Side-chain swaps in a minibinder against a PqqD family protein

The target is a bacterial PqqD family protein, or possibly one domain of it.

Target sequence: MIHPFTFRVSVAPDVLFQVMGEEAVMLNLKTELYLGLDAMGTRMWLLLTESPSIQLAYDSLLEEYDVEPARLERELNEFIDKLLEQSLIELGPGELSTSGMPR

The starting design is a helical minibinder of 92 residues: MSEKEKLKQEYTNTLFEFLRLIRSGNGEPVQVEHVALAIKEDATDEEVEKALKEAIKMYEEAKKDSEKPAENIKKAKEKLEELEELLKKIKQ

Modelled complex:
């Protein structure tokens, strides 16, 4: 699925995440499933969950890795799909709307 | 934080290191019922012990997988030994 890159990724409730070197382990306490991430998957997760939008995470990954933009877009969307399927993340348009902007 | 809470935190950290060492390739999820219960703040000593038994079964399965790096299997066994020692301290 192609996700709107203006959306923000948030960590789902009851998910534990532990970085160990360049890799990570996630544990969903609600589903009782664990998932391991390799080095690139760990960077994708960190940038997705720490960035204000998927676009900013994508831009950072594009600078960090020698990869074609279209390929990274596909891989990032596939990664987001996996995280949604495992109930590890939630997507939203961002909670900072125009109501939070100074007028 | 109490000494028992510190020991349980170390147990949890060691469990995560163990899981990393035996992880499935490419992000296939694996069911870890007892490990998930043991990580919760209110886990009982019995739940912590069941998590170790579950980890041992996972280790034995990982040993049979020819695609797992032998070094990771060796390190995973070391983590199980650490978990056993921590469990003894937790139950004192």
């Amino acid at each position: 699925m192609i996700h709107p890159f203006t959306f923000r990724v948030s960590v789902a409730p009851d998910v534990l995440f532990q970085v160990m070197g360049e890799e990570a382990v996630m544990l969903n306490l609600k589903t009782e499933l664990y998932l391991g991430l390799d080095a690139m998957g760990t960077r994708m997760w960190l940038l997705l969950t720490e960035s204000p939008s998927i676009q900013l995470a994508y831009d950072s990954l594009l600078e960090e890795y020698d990869v074609e933009p279209a390929r990274l877009e596909r891989e990032l969307n596939e990664f987001i799909d996996k995280l949604l399927e495992q109930s590890l993340i939630e997507l939203g348009p961002g909670e900072l709307s125009t109501s939070g902007m100074p007028r | 934080m109490s000494e028992k809470e510190k020991l349980k935190q170390e147990y949890t950290n060691t469990l995560f290191e163990f899981l990393r060492l035996i992880r499935s390739g490419n992000g296939e999820p694996v069911q870890v019922e007892h490990v998930a219960l043991a990580i919760k703040e209110d886990a009982t000593d019995e739940e912590v012990e069941k998590a170790l038994k579950e980890a041992i079964k996972m280790y034995e399965e990982a040993k049979k997988d020819s695609e797992k790096p032998a070094e990771n299997i060796k390190k995973a066994k070391e983590k199980l030994e650490e978990l056993e020692e921590l469990l003894k301290k937790i139950k004192q």

The site lies mostly on the target's strands. It offers the hydrophobic side chains of L16, M20, V25, L27, L33 and Y34, along with polar Q18 and acidic E23 and E32. A target loop adds L29, and a helix adds Q86.

All structures and binding outcomes here are computed predictions, not measurements. Each variant is compared with the reference, the best design so far, which at first is the starting design.

Binder V32, in a loop, makes a backbone hydrogen bond with target E32 and rests against target L33 and Y34. Is V32M predicted to make a better or a worse binder?

Result: A worse binder. The variant has no reliable placement on the target. Long, flexible methionine may support the backbone pairing less well than compact, beta-branched valine.

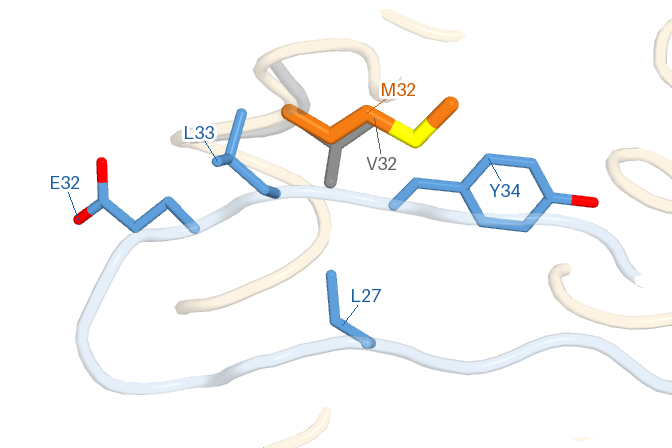
Binder V32M beside target L27, E32, L33 and Y34, with the old side chain gray, the new one orange and target residues blue. The close-ups each come from a single predicted structure, whose polar contacts are dashed; some don't hold up in repeat predictions, and the text doesn't count them.

V32W puts tryptophan in place of the same valine next to target L33 and Y34. Is the binder expected to bind worse than the reference after this swap?

Result: Yes, far worse. Again no dependable pose emerges. The large indole ring probably cannot fit where the two backbones meet.

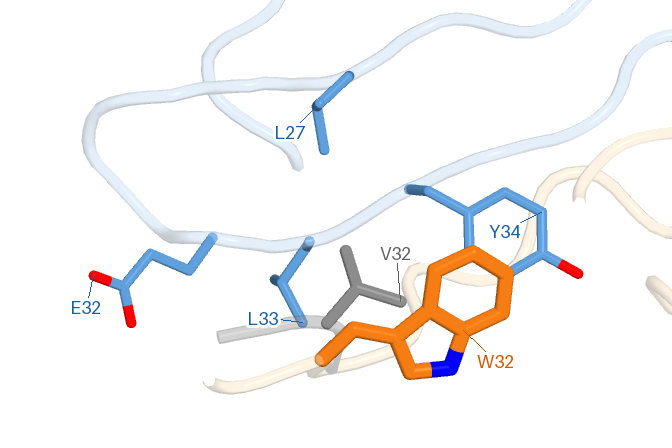
Binder V32W, laid onto the earlier design's pose, with target L27, E32, L33 and Y34.

Binder R20, on the first helix, touches target M20 and V25 and forms a salt bridge with target E23. Is the R20I variant predicted to be worse at binding than the reference?

Result: No, it is better, and it becomes the reference. Binder I20 contacts target Q18, V19, M20, A24 and V25, while binder F16 loses touch with M20. Hydrophobic packing across the strands seems to be worth more than the lost salt bridge.

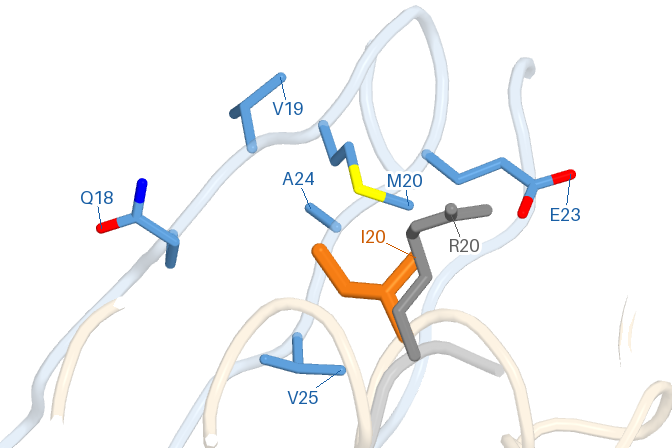
Binder R20I with target Q18, V19, M20, E23, A24 and V25.

One helical turn away, binder F16 lies against target L16, Q18, V25 and L27. Is F16L good or bad for predicted binding?

Result: Good, and the reference now carries R20I/F16L. The leucine keeps target Q18, V25 and L27 but gives up target L16. The contacts alone do not explain the gain, though leucine may settle more easily than a rigid ring.

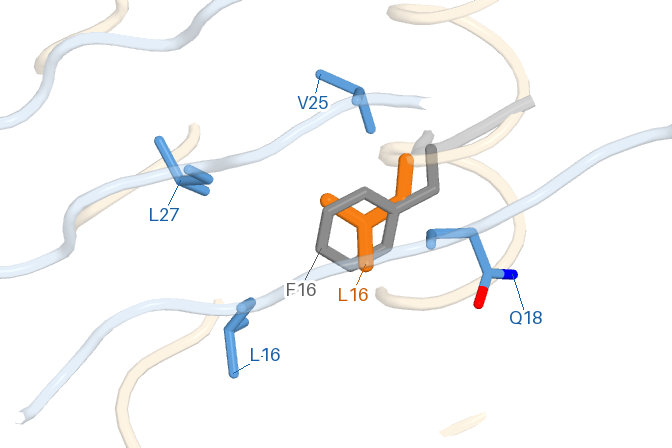
Binder F16L with target L16, Q18, V25 and L27.

Binder P29, in the loop after the first helix, meets target L35 and Q86. Does P29D leave the predicted affinity intact?

Result: No, it drops. Aspartate retains only target Q86, although binder N26 picks up target L37. Losing proline's rigidity and nonpolar surface is a likely cause.

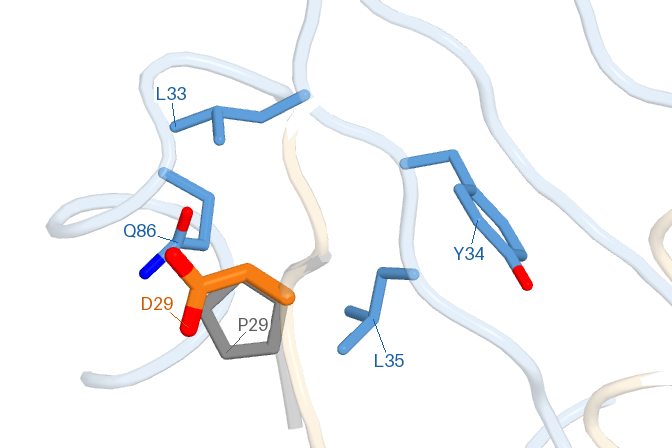
Binder P29D with target L33, Y34, L35 and Q86.

Binder L16 sits on target Q18, V25 and L27. With L16V, is computed binding increased, decreased or unchanged?

Result: Greatly decreased, with no trustworthy pose. Valine is shorter and less suited to a helix, so it may fail to reach the patch that leucine covers.

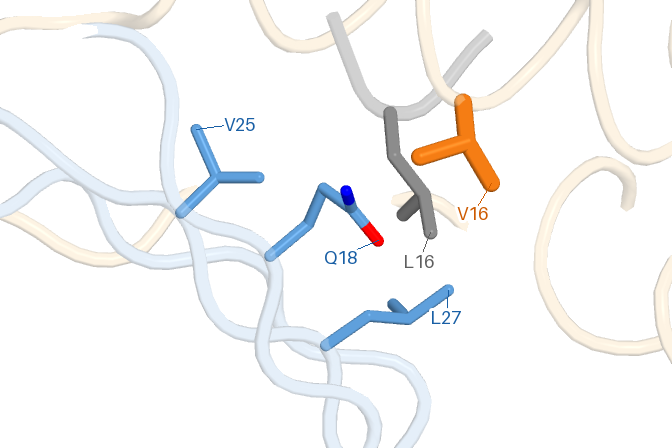
Binder L16V with target Q18, V25 and L27.

Binder L19, also on the first helix, leans on target Y34. Does L19V give a better or a worse binder in the prediction?

Result: A far worse binder, whose position on the target is uncertain. Leucine's extra length is probably needed to meet the tyrosine, and valine may also weaken the helix.

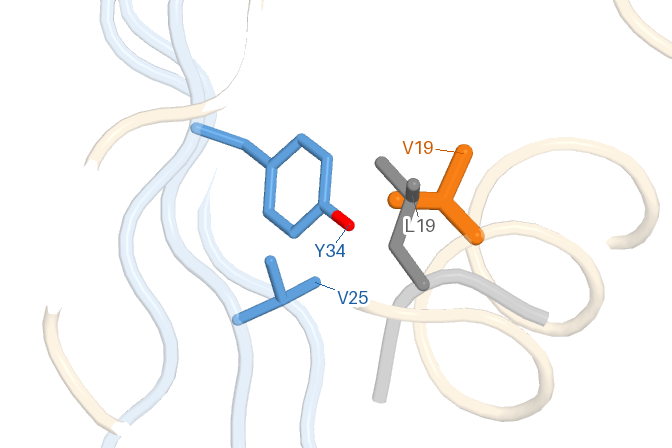
Binder L19V with target V25 and Y34.

P29H replaces the binder proline beside target L35 and Q86 with histidine. Is the design expected to bind worse than the reference afterward?

Result: Yes, much worse. Histidine touches target L33 and Q86 and even hydrogen bonds to Q86, so the contacts do not account for so large a loss. As with aspartate, the loop may miss the shape that proline imposes.

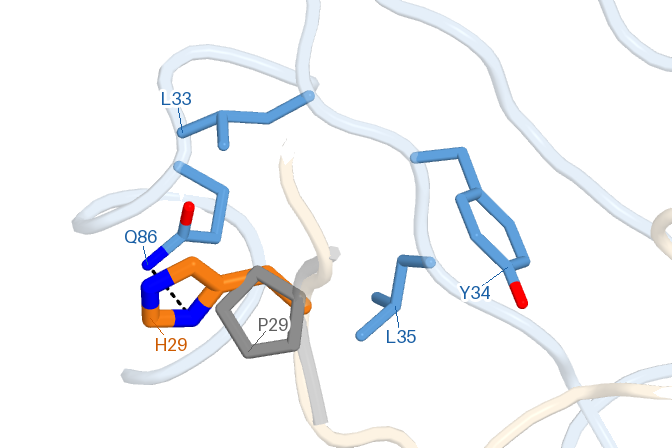
Binder P29H with target L33, Y34, L35 and Q86.

Binder E28, in the same loop, only grazes target Y34 and L35. Is the E28K variant modelled as worse at binding than the reference?

Result: No, it is about equivalent, and the swap is not kept. Lysine makes the same faint contacts, which suggests that charge matters little at this position.

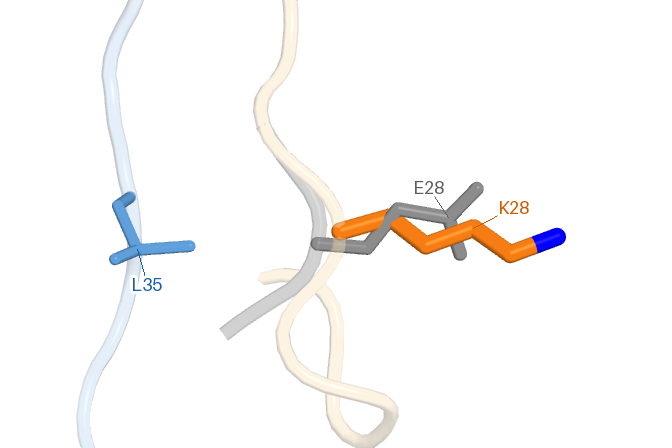
Binder E28K with target L35.

Binder loop residue V30 touches target Y34 and shares a backbone hydrogen bond with it. Is V30T good or bad for computed binding?

Result: Bad. Threonine preserves both interactions, so no lost contact explains the decline. It trades a methyl for a hydroxyl, which may be costly to shield from water beside the tyrosine.

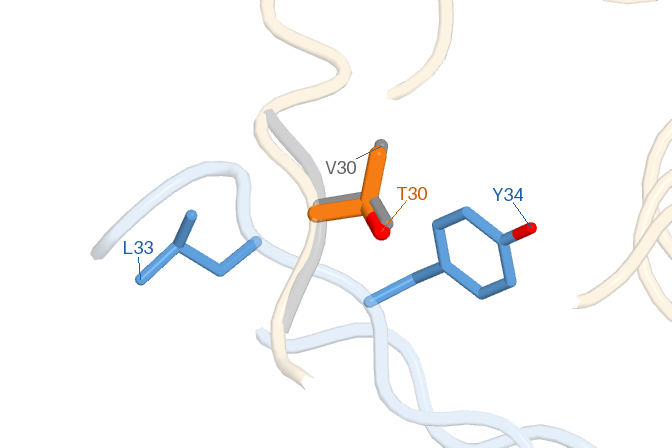
Binder V30T with target L33 and Y34.

L16R puts arginine where the binder's leucine meets target Q18, V25 and L27. Does the expected affinity stay intact?

Result: No, it falls sharply, and no reliable pose is found. A long, charged side chain is probably a poor match for nonpolar target V25 and L27.

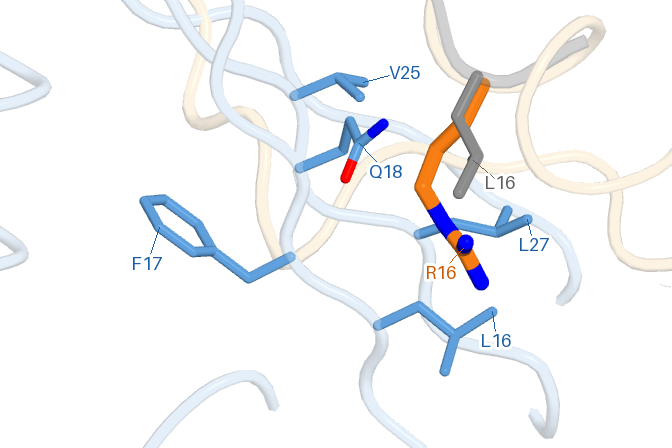
Binder L16R, laid onto the earlier design's pose, with target L16, F17, Q18, V25 and L27.

Binder I39, on the second helix, contacts target L16 and L29. Does I39A increase predicted binding, decrease it or leave it unchanged?

Result: It increases greatly, and the reference becomes R20I/F16L/I39A. Alanine only brushes target L16, L27 and L29, but binder L16 now reaches target L16, and binder K40 reaches target L29. Removing bulk appears to let the surrounding residues seat more closely.

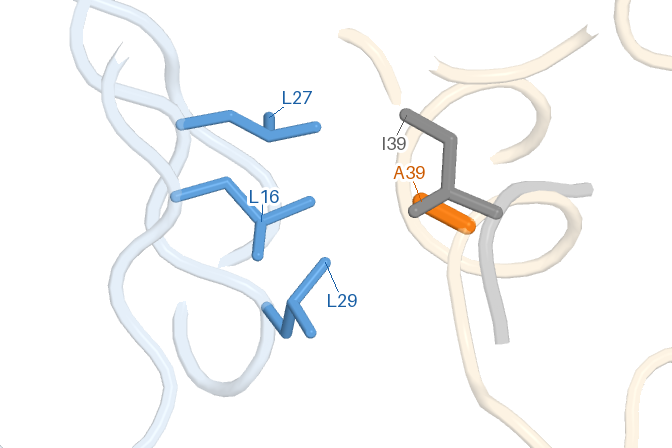
Binder I39A with target L16, L27 and L29.

Binder E17, on the first helix, lies against target M20. Should E17R be expected to make a better or a worse binder?

Result: A worse binder. Arginine keeps the M20 contact, hydrogen bonds to that residue's backbone and forms a salt bridge with target E23, but the binder sits differently. The new polar bonds may come at the expense of the overall fit.

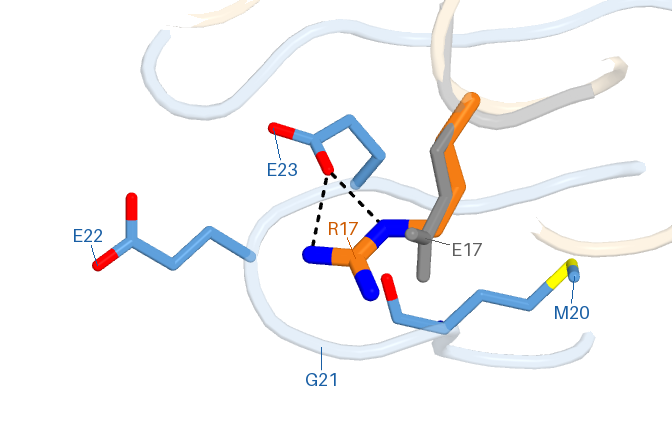
Binder E17R, with the old binder laid onto the new pose, beside target M20, G21, E22 and E23.

In the current reference, binder V32 pairs with the backbone of target E32 and touches target Y34. Is the design predicted to bind worse after V32R?

Result: Yes, far worse. Although arginine could in principle attract target E32, the variant cannot be placed with confidence. Together with methionine and tryptophan, this suggests that the position has little room for anything large.

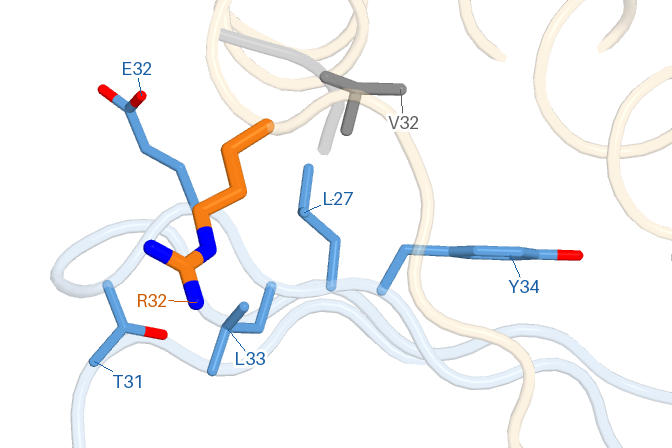
Binder V32R with target L27, T31, E32, L33 and Y34.

Binder E33, on the second helix, touches target E32, bringing two negative charges close. Is the E33V variant computed to be worse at binding than the reference?

Result: No, it is roughly equivalent, and the reference stands. Valine removes the like-charge pairing but hardly reaches target E32, and binder Q31 loses both its packing against that residue and its hydrogen bond to the E32 backbone. The benefit and the losses may cancel.

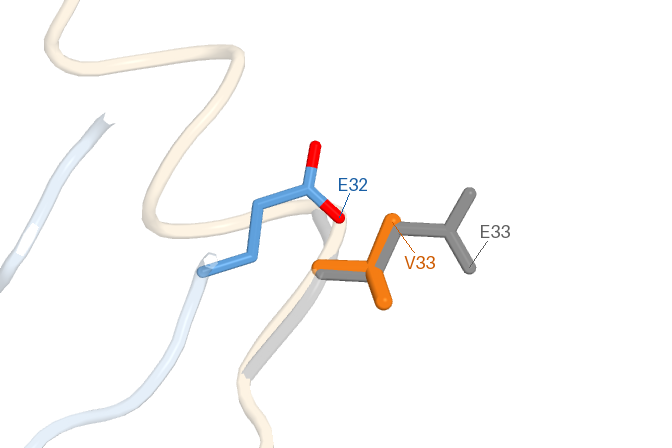
Binder E33V with target E32.

V30G removes the side chain from binder V30, which rests on target Y34 and pairs with its backbone. Is this good or bad for modelled binding?

Result: Neither, and the swap is not carried forward. Glycine keeps the backbone bond without the packing. Binder A36 gains target L29, while binder P29 and Q31 stop packing against target L33 and E32, respectively. The valine side chain seems dispensable, so threonine's penalty more likely comes from its added hydroxyl.

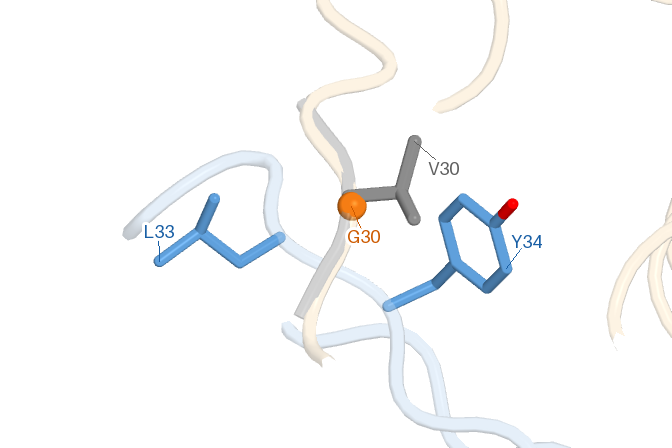
Binder V30G with target L33 and Y34.

Binder K40, in the loop after the second helix, contacts target L29. Does K40V leave the predicted affinity intact?

Result: No, it drops steeply. Valine makes no consistent target contact, and the binder adopts another pose. Lysine's long hydrocarbon stem probably spans a distance to target L29 that valine cannot.

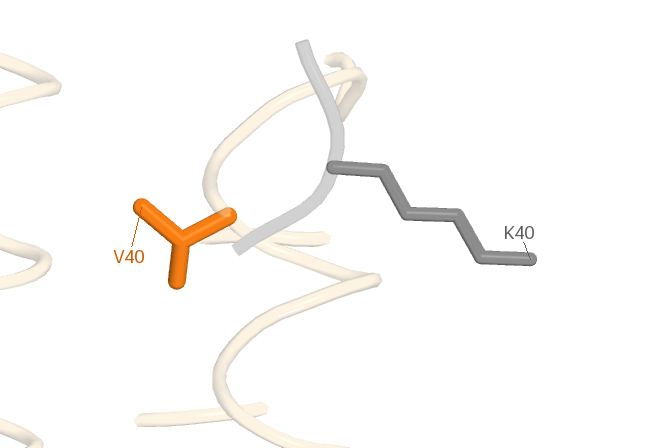
Binder K40V, with the old binder laid onto the new pose and no target residue near enough to draw.

The best design overall is R20I/F16L/I39A. It is predicted to bind far better than the start, and its interface is modelled with confidence.

Final sequence: MSEKEKLKQEYTNTLLEFLILIRSGNGEPVQVEHVALAAKEDATDEEVEKALKEAIKMYEEAKKDSEKPAENIKKAKEKLEELEELLKKIKQ

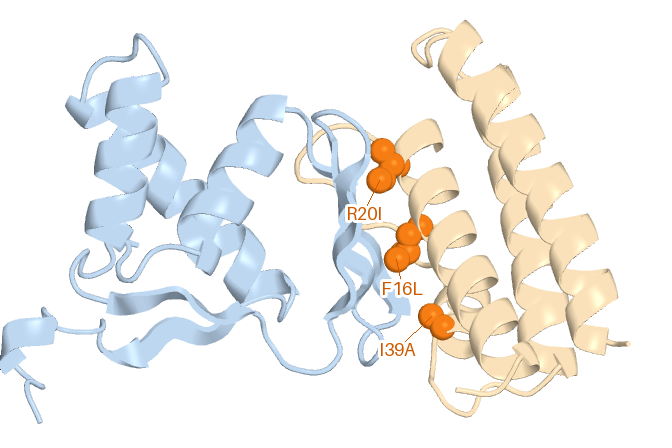
The whole final complex, with the target pale blue, the binder pale orange and the side chains changed by R20I/F16L/I39A as orange spheres.

Against this target, the predictions favor a first helix with aliphatic side chains of suitable length. Binder position 16 does best with leucine over target L16, Q18, V25 and L27; phenylalanine does less well, and valine and arginine far less. Isoleucine is preferred to arginine at 20, over target M20 and V25, and leucine to valine at 19, against target Y34.

In the binder's loop, they favor backbone hydrogen bonds from positions 30 and 32 to target Y34 and E32, with proline at 29, valine or glycine rather than threonine at 30, and compact valine at 32. Farther along, they favor a small alanine at 39 and a long lysine at 40 that reaches target L29. Binder positions 28 and 33 tolerate the swaps tried.

The predictions argue against bulk at binder positions 32 and 39, against shortening 16, 19 or 40 to valine, and against trading a good fit for extra polar bonds at 17 or 29.